The target is a toxin of the RelE/ParE family from Chromatiaceae, the toxin half of a type II toxin-antitoxin system; in such systems, a partner antitoxin protein normally holds the toxin in check. The sequence used here may be a single domain of it.

Target sequence: MRVHWHPSARDEADLAAAFYQRQREGLGRRFLDSLDDAVARASARPGIYPTLAPGIRKCRLKTFPYALVFRGEREIQILAVMHARRTPDYWRNRA

The binder is a nanobody, a single antibody domain that reaches its target mainly through three loops, CDR1, CDR2 and CDR3. Residues in both chains are numbered sequentially from the first one shown.

Starting nanobody: QVQLQESGGGLVQAGGSLRLSCAASGRILSFRVMGWFRQAPGKEREFVTAINESGVPINYADSVKGRFTISRDNAKNTAYLQMNSLKPEDTAVYYCAGSVVLRAERASDFLYWGQGTQVTVSS

A model of the two together, with the target as the first chain:
């Protein structure tokens, strides 16, 4: 399964990891592990995740208040690593 | 899983040279910064140098300036530390580290660490 990252989504992932690392040693790595788990889940069975827009779905991280916003089936494109409190459509110009 | 693997350590006479390599694997996103730290017996781990994703060194510890050079090959996802004019004081375990922070210089800025490679400089 091929996974592609929008540059802004990568920035969001990196900034979130840095934020958690500043909170506690090891927490940034836990965030990235949770993110990797979410990417794996979205990649394995993309169609089970709820849609936000035509062709665009959301997969929540298990232990952090973030979700992957992604599209695709055989190739997955990550559009955002979205905090739960953000407006849900700020990523639309990335699609 | 993400792994950093150091290589190139060993025993060398004072005045000699070594080149350390750090290969990163399993990383979904590339590191913004790759760095080198070292720890001598009984001492705290200290920053040696780091390099950003554009291949520009961020800093060098004063004790190694002019003797050590960091470089990076993004295609191989590998960082290198060329160590010249080695001194017994350079004897330490050298650790590679990776960060997602753009200006990472403190150990707390680095999320991933290698196992370390021993460098021993004899008289």
């Amino acid at each position: 399964m091929r996974v592609h990252w929008h540059p802004s989504a990568r920035d969001e992932a990196d900034l979130a990891a840095a934020f958690y690392q500043r909170q506690r040693e090891g927490l940034g790595r836990r965030f990235l592990d949770s993110l990797d788990d979410a990417v794996a889940r979205a990649s394995a069975r993309p169609g089970i995740y709820p849609t936000l827009a035509p062709g665009i779905r959301k997969c929540r991280l298990k232990t952090f208040p973030y979700a992957l916003v992604f599209r695709g089936e055989r190739e997955i494109q990550i559009l955002a690593v979205m905090h739960a409190r953000r407006t849900p459509d700020y990523w639309r110009n990335r699609a | 899983q993400v792994q950093l693997q150091e290589s190139g350590g060993g025993l060398v006479q004072a005045g000699g040279s070594l080149r350390l390599s750090c290969a990163a694997s399993g990383r979904i996103l590339s590191f913004r910064v790759m760095g080198w730290f070292r720890q001598a017996p009984g001492k705290e781990r200290e920053f040696v140098t780091a390099i950003n994703e554009s291949g520009v060194p961020i800093n060098y510890a004063d004790s190694v300036k002019g003797r050590f050079t960091i470089s990076r090959d993004n295609a191989k996802n590998t960082a290198y530390l060329q160590m010249n004019s080695l001194k017994p004081e350079d004897t330490a375990v050298y650790y590679c580290a990776g960060s997602v922070v753009l200006r990472a210089e403190r150990a707390s800025d680095f999320l991933y660490w290698g196992q370390g490679t021993q460098v021993t400089v004899s008289s």

The site lies mostly on the target's helices, with Trp5 contributed by a strand. It mixes three kinds of surface: positive charge at Arg10 and Arg29, negative charge at Asp11, Asp14, Asp33 and Asp36, and small or greasy patches around Ala17, Ala18, Gly28, Leu32, Leu35 and Val39. In the starting model, CDR1 covers the Arg10 end: Leu29 sits against Trp5 and Arg10, Ile28 against Asp36, and Arg32 reaches Asp11 and Asp14. CDR3 covers the rest, with Val100 on Asp14, Leu111 on Gln21 and Gly28, and Tyr112 on Arg29 and Leu32.

Everything below is computed, not measured: the complexes are predicted structures, and each change is judged by how well its predicted interface scores. Each mutant is compared with the baseline, the best design so far, and replaces it only if its modelled interaction is stronger.

The first mutant carries Arg32Gly, in CDR1. In the baseline, Arg32 forms salt bridges with target Asp11 and Asp14 and also lies against Arg10, a residue of its own charge. With glycine there, the modelled interaction gets weaker, and the baseline stays. The prediction doesn't settle on a trustworthy arrangement, so no new contacts can be read. A likely reason is that glycine has no side chain with which to answer the two aspartates.

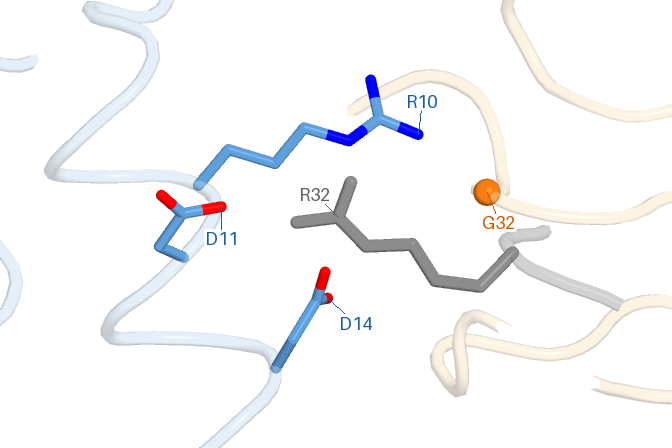
Arg32Gly beside target residues Arg10, Asp11 and Asp14, with the old side chain in gray, the new one in orange and the target's residues in blue. Here and below, any dashes link polar atoms that lie close in one sampled model; a bond that most other predictions lack is treated as absent in the text.

The next mutant combines Arg32Glu + Glu53Gln. Arg32 has the contacts just described; Glu53, in CDR2, only grazes target Arg10. The modelled interaction again weakens, and the baseline is kept. The placement is too uncertain to interpret, but a negative side chain facing Asp11 and Asp14 would be expected to repel them. The two substitutions aren't separated, so the share of Glu53Gln is unknown.

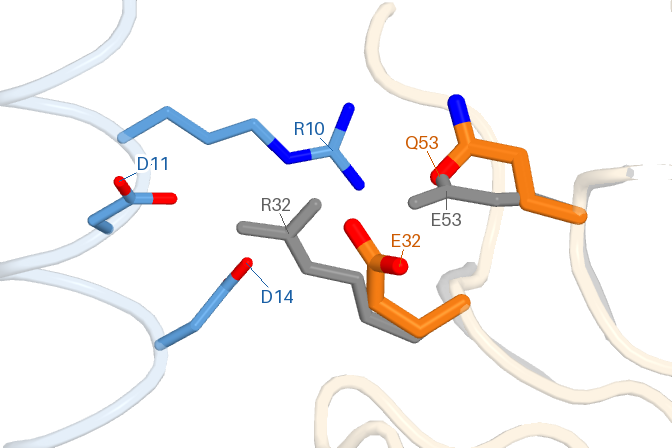
Arg32Glu, from the mutant with Glu53Gln, laid onto the earlier design's pose near target residues Arg10, Asp11 and Asp14.

Attention moves to CDR3 with Leu102Thr + Leu111Phe. Leu102 has no steady contact with the target, while Leu111 rests on Gln21 and Gly28. This mutant's modelled interaction is much stronger, and it becomes the baseline. Phe111 now covers Ala17, Gln21, Gly28, Arg29 and Leu32, and the backbone of Ser108 gains a hydrogen bond to Gln21. Thr102 still touches nothing steadily. The larger aromatic ring plausibly accounts for the wider contact, though the pair was never split, so the credit can't be assigned with certainty.

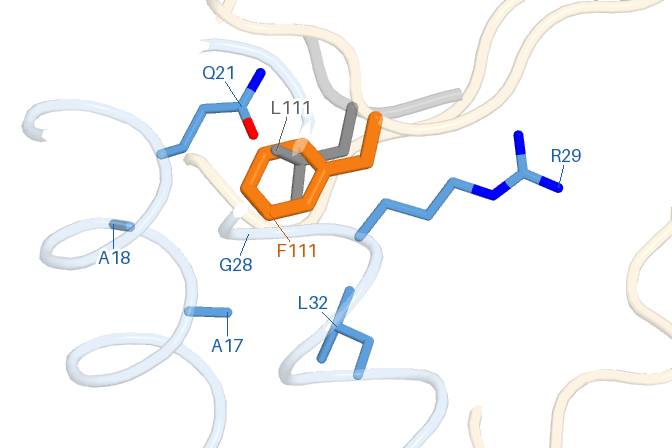
Leu111Phe, from the mutant with Leu102Thr, among target residues Ala17, Ala18, Gln21, Gly28, Arg29 and Leu32.

Arg103Asn changes another CDR3 residue that has no steady contact with the target. The modelled interaction gets stronger, and this mutant is the new baseline. Asn103 makes no steady contact either, so the contacts leave the gain unexplained.

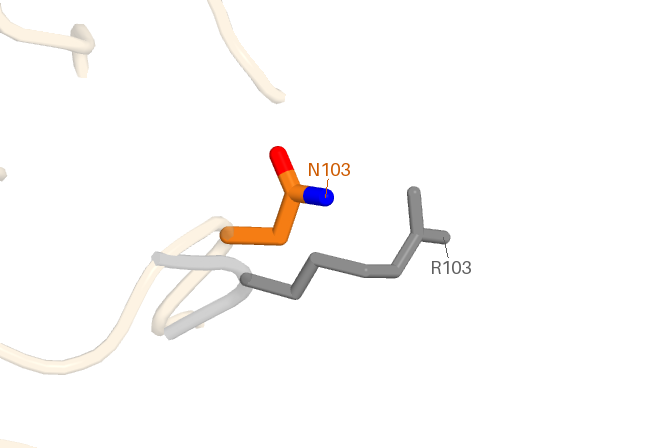
Arg103Asn in CDR3, where no target residue is close enough to be drawn.

In the current baseline, Arg27 of CDR1 lies on target Leu32 and forms a salt bridge with Asp36, while Leu29 fills the space by Trp5 and Arg10. Arg27Ser + Leu29Ile changes both. The modelled interaction becomes weaker, so the baseline holds. Ser27 does little more than brush Asp36, whereas Ile29 keeps both of Leu29's contacts. Ser30 gains a hydrogen bond to Arg10, but Glu53 loses its salt bridge with that same residue. The loss of positive charge opposite Asp36 is one plausible cause, though the two substitutions can't be told apart.

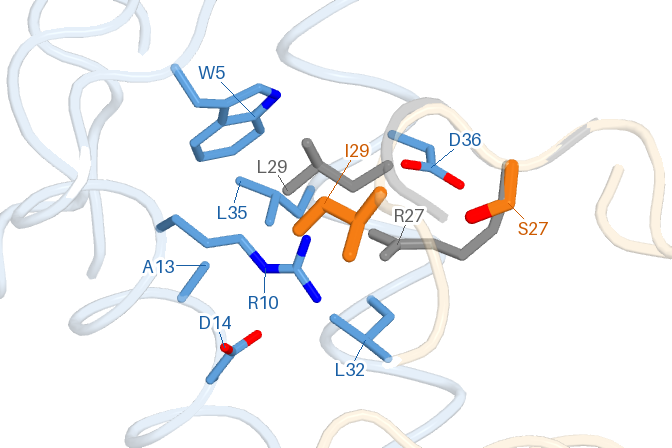
Arg27Ser + Leu29Ile near target residues Trp5, Arg10, Ala13, Asp14, Leu32, Leu35 and Asp36.

Tyr112Trp tests the CDR3 tyrosine that packs against target Arg29 and Leu32 and hydrogen-bonds to Asp33. The result is a much weaker modelled interaction, and the baseline is unchanged. Trp112 still covers Arg29 and Leu32 but has lost the hydrogen bond to Asp33. That lost polar contact, or the extra bulk of tryptophan, may be what hurts.

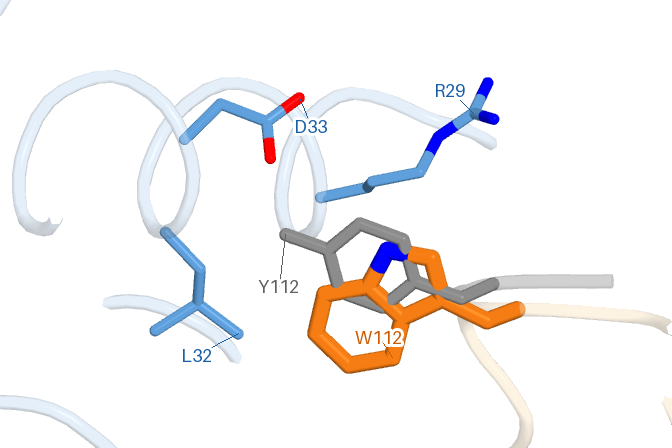
Tyr112Trp beside target residues Arg29, Leu32 and Asp33.

Glu53Asp + Phe110Leu pairs CDR2 with CDR3. Glu53 makes a salt bridge with target Arg10; Phe110 only skims Gln21. The modelled interaction weakens, and the mutant isn't carried forward. Asp53 has no steady contact, and Leu110 touches Gln21 as lightly as phenylalanine did. In CDR1, Arg27 moves off Leu32 to lie on Asp36 and Ala40, and Ile28 trades Val39 for Leu32. Aspartate keeps the charge of glutamate on a shorter side chain, which may explain the lost salt bridge, though Phe110Leu could also contribute.

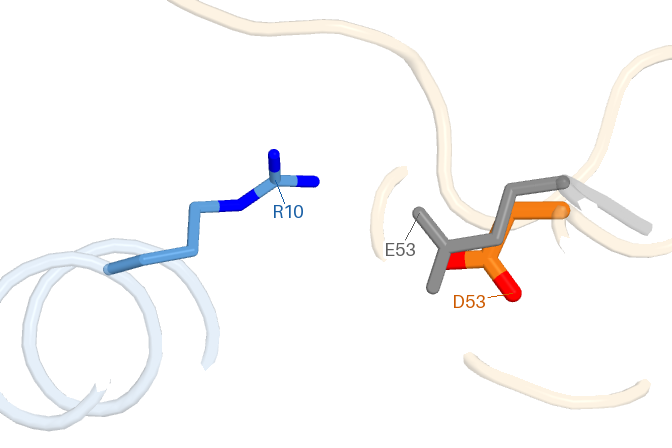
Glu53Asp, from the mutant with Phe110Leu, near target residue Arg10.

Arg27Gln + Arg32Glu alters both CDR1 arginines at once. Arg27 pairs with target Asp36 and lies on Leu32; Arg32 pairs with Asp11 and Asp14. The modelled interaction falls sharply, and the baseline remains. No dependable pose emerges. One substitution removes a positive charge and the other reverses one, on a surface that offers aspartates to both, so a poor electrostatic match is the likely reason.

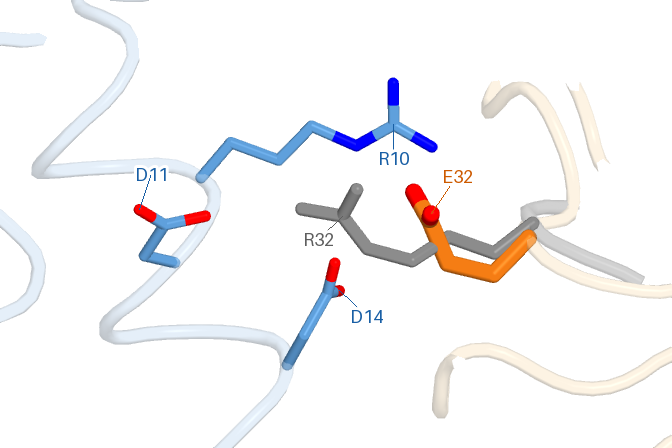
Arg32Glu, from the mutant with Arg27Gln, laid onto the earlier design's pose by target residues Arg10, Asp11 and Asp14.

Arg32Tyr + Tyr112His touches two residues already met: Arg32 with its salt bridges to Asp11 and Asp14, and Tyr112 with its packing on Arg29 and Leu32 and its hydrogen bond to Asp33. Here too the modelled interaction is much weaker, and the baseline survives. The model can't place this mutant reliably. Tyrosine at position 32 is neutral and can't form salt bridges with the aspartates, which may be part of the cause, but the effects of the two substitutions are mixed.

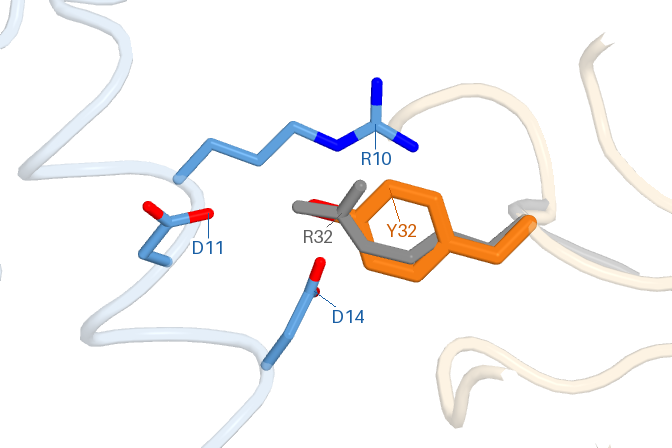
Arg32Tyr, from the mutant with Tyr112His, laid onto the earlier design's pose by target residues Arg10, Asp11 and Asp14.

Arg32Lys is a gentler test, since it keeps the positive charge that meets Asp11 and Asp14. Even so, the modelled interaction gets weaker, and the baseline stays in place. Lys32 keeps its packing and salt bridge with Asp14 but no longer pairs with Asp11. Charge alone seems not to be enough; arginine's larger charged group may serve two aspartates better.

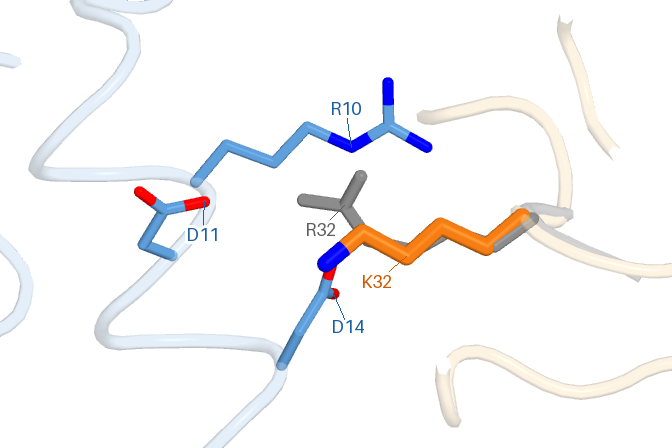
Arg32Lys beside target residues Arg10, Asp11 and Asp14.

Val100Tyr enlarges a small CDR3 side chain that sits on target Asp14 and Leu32. The modelled interaction is greatly weakened, and the baseline is retained. Tyr100 touches the same two residues, but its neighbors shift: Ile28 leaves Val39, Tyr112 leaves Leu32, and Ser108 loses its backbone hydrogen bond to Gln21, while Val101 gains contact with Ala18. The bulk of tyrosine probably disturbs the surrounding fit.

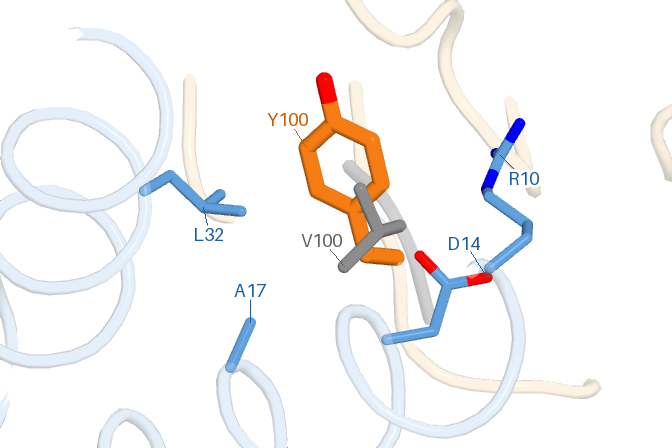
Val100Tyr near target residues Arg10, Asp14, Ala17 and Leu32.

Ser108Gly trims a CDR3 residue whose backbone hydrogen-bonds to target Gln21. The modelled interaction is about as strong as before, and the baseline is kept. Gly108 makes the same bond. This makes sense, because the contact belongs to the backbone and doesn't need the serine side chain.

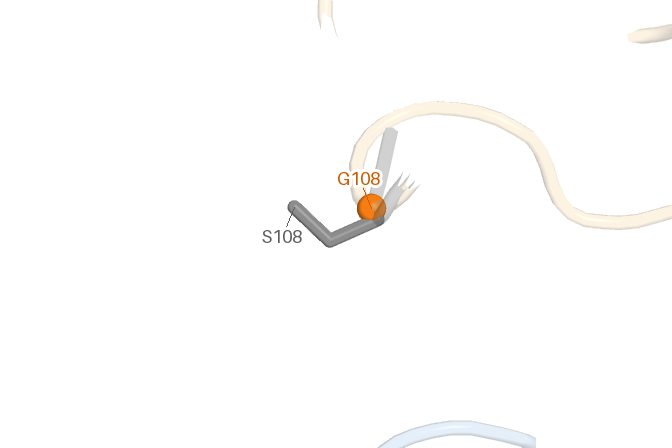
Ser108Gly in CDR3, with no target residue close enough to be drawn.

Tyr112Leu replaces the aromatic, polar side chain on Arg29, Leu32 and Asp33 with a purely greasy one. The modelled interaction becomes far weaker, and the baseline doesn't change. Leu112 reaches only Arg29. Val100 lets go of Leu32 and Ser108 of Gln21, although the backbone of Val2 picks up hydrogen bonds to Arg29 and Asp33. Leucine can neither hydrogen-bond through its side chain nor offer an aromatic face, a likely handicap here.

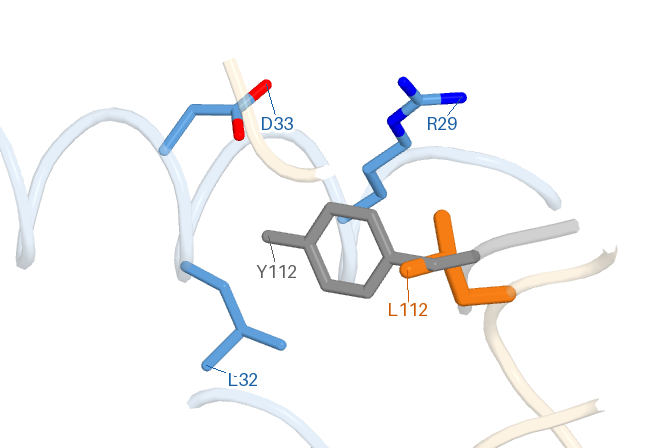
Tyr112Leu beside target residues Arg29, Leu32 and Asp33.

Leu29Ile + Val100Gly pairs a subtle change with a drastic one. Leu29 packs on target Trp5 and Arg10, Val100 on Asp14 and Leu32. The modelled interaction drops heavily, and the baseline stands. The pose can't be trusted in detail. Glycine removes all of valine's greasy surface, a plausible source of harm, but Leu29Ile can't be cleared.

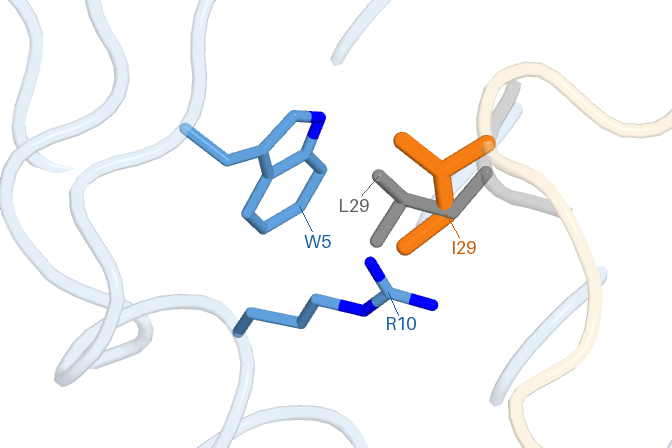
Leu29Ile, from the mutant with Val100Gly, near target residues Trp5 and Arg10.

Tyr112His now appears on its own, at the residue that packs on Arg29 and Leu32 and bonds to Asp33. The modelled interaction is much weaker, and the baseline remains. Surprisingly, His112 keeps all three contacts. The only listed loss is the distant salt bridge between Glu53 and Arg10, so the contacts don't fully explain the size of the drop.

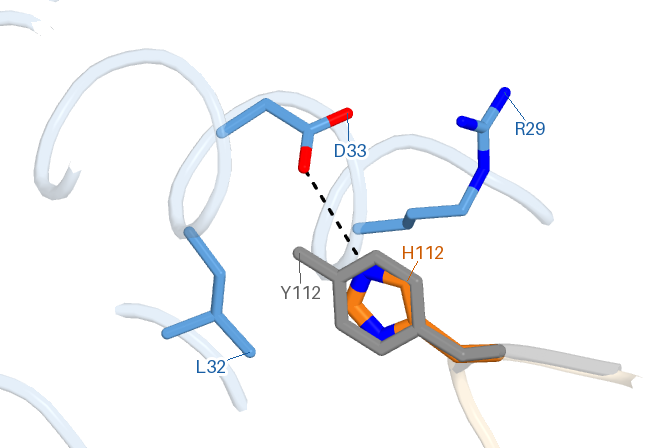
Tyr112His beside target residues Arg29, Leu32 and Asp33.

Val101Leu + Phe111Ala reshapes the middle of the CDR3 contact. Val101 just reaches target Ala18, while Phe111 spreads over Ala17, Gln21, Gly28, Arg29 and Leu32. The modelled interaction is far weaker, and the baseline is kept. The nanobody also docks differently: Leu101 now lies on Trp5 and Arg10, and Ala111 on Arg10. Losing the large ring of Phe111 may free the binder to shift, although Val101Leu could share the blame.

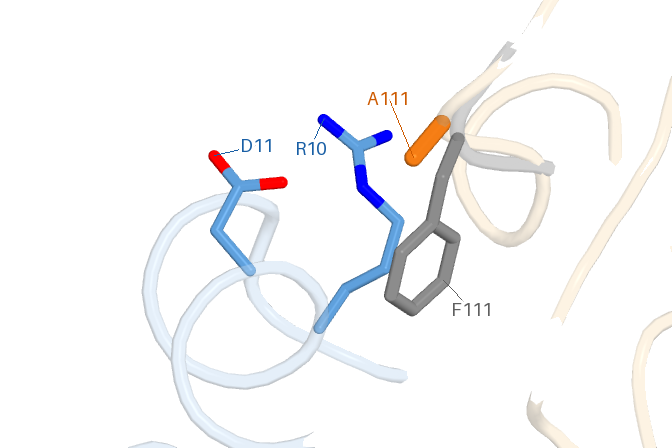
Phe111Ala, from the mutant with Val101Leu, near target residues Arg10 and Asp11, with the old binder laid onto the new pose.

Phe111Leu + Tyr112Asn alters two neighbors, the broad Phe111 contact and the Tyr112 contact with Arg29, Leu32 and Asp33. The modelled interaction is weaker, and the baseline holds its place. Leu111 keeps most of the phenylalanine's contacts but loses Ala17; Asn112 retains only Arg29. Both positions give up aromatic surface, which probably matters, but their shares can't be separated.

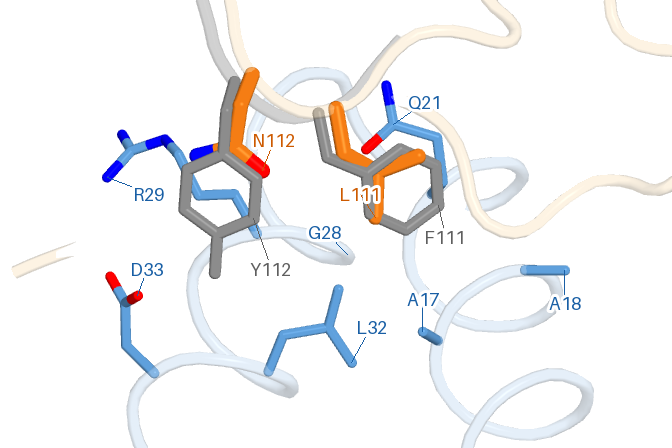
Phe111Leu + Tyr112Asn among target residues Ala17, Ala18, Gln21, Gly28, Arg29, Leu32 and Asp33.

Ile28His + Val100Arg brings polar groups to two greasy positions: Ile28, on target Asp36 and Val39, and Val100, on Asp14 and Leu32. The modelled interaction weakens severely, and the baseline is unaltered. Both new residues keep the old contacts, and Arg100 even adds a salt bridge with Asp14. But Arg100 also sits near Arg10, and Arg27 loses both Leu32 and its salt bridge with Asp36. Repulsion between like charges may outweigh the new pairing.

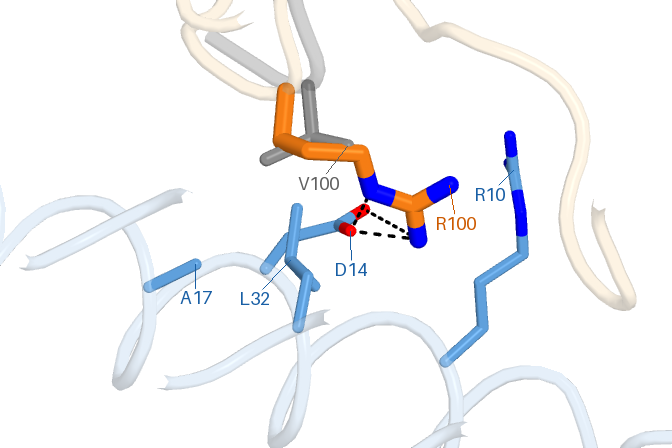
Val100Arg, from the mutant with Ile28His, near target residues Arg10, Asp14, Ala17 and Leu32.

Val101Ile + Tyr112Ile adds a little bulk at one position and removes the aromatic ring at the other. Val101 lightly touches target Ala18; Tyr112 holds Arg29, Leu32 and Asp33. The modelled interaction is weaker, and the baseline is not replaced. Ile101 does settle more firmly on Ala18, and the backbone of Val2 gains a hydrogen bond to Arg29. Ile112, however, keeps only Arg29, and Phe111 loses its contact there. The lost polar and aromatic character at position 112 is a reasonable suspect.

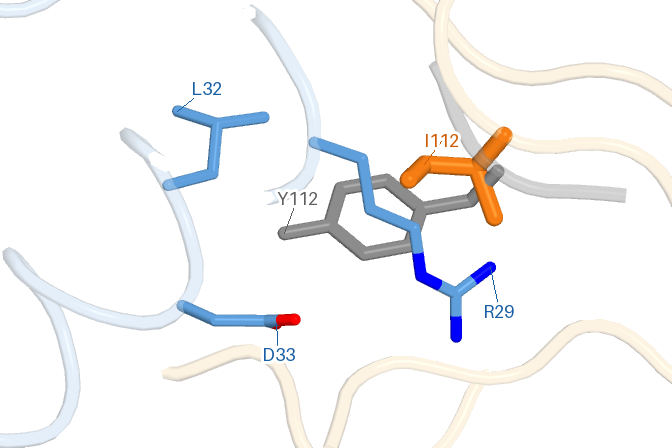
Tyr112Ile, from the mutant with Val101Ile, beside target residues Arg29, Leu32 and Asp33.

The best design overall is therefore the starting nanobody with Leu102Thr + Leu111Phe + Arg103Asn. Its modelled interaction is much stronger than the starting design's, though confidence in the predicted interface is only moderate.

Final nanobody: QVQLQESGGGLVQAGGSLRLSCAASGRILSFRVMGWFRQAPGKEREFVTAINESGVPINYADSVKGRFTISRDNAKNTAYLQMNSLKPEDTAVYYCAGSVVTNAERASDFFYWGQGTQVTVSS

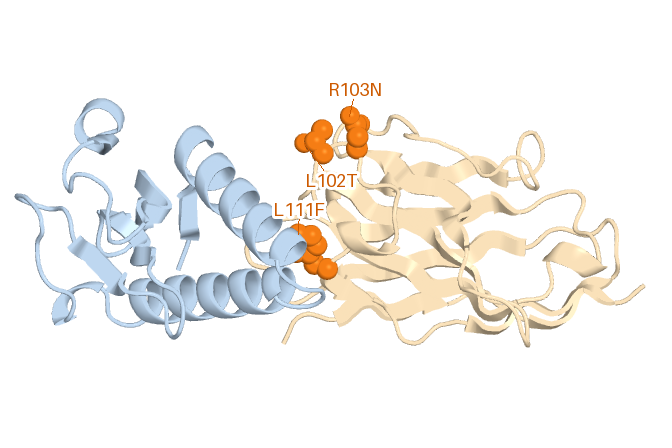
The whole final complex, with the target in pale blue, the binder in pale orange and the side chains that differ from the start as orange spheres.

What does this target want from a binder? The predictions favor a CDR1 that brings positive charge to its aspartates. Arginine at position 32 is the clearest case: glycine and lysine each weaken the modelled interaction on their own, and glutamate and tyrosine do no better in combinations. Arg27, facing Asp36, looks useful too, but it was only changed alongside other residues. The same caution applies to Glu53, whose negative charge suits Arg10, and to Leu29, whose greasy side chain lies by Trp5.

In CDR3, the predictions favor tyrosine at position 112. Tryptophan, leucine and histidine each cost a great deal alone, and histidine does so with its contacts intact, so matching the contact list is not enough. Position 111 seems to want a large aromatic side chain over the small and greasy patch from Ala17 to Leu32; phenylalanine is the best seen, though always tested with a partner. Position 100 favors a compact, greasy residue such as valine: tyrosine is clearly unfavorable there, and glycine and arginine appear only in mutants that fare badly. Position 108 is tolerant, because its backbone makes the contact.

The things to avoid are negative charge facing Asp11 and Asp14, extra bulk at position 100, and the loss of tyrosine at 112. Residues away from the interface still deserve a test, since Arg103Asn is predicted to help without touching the target at all.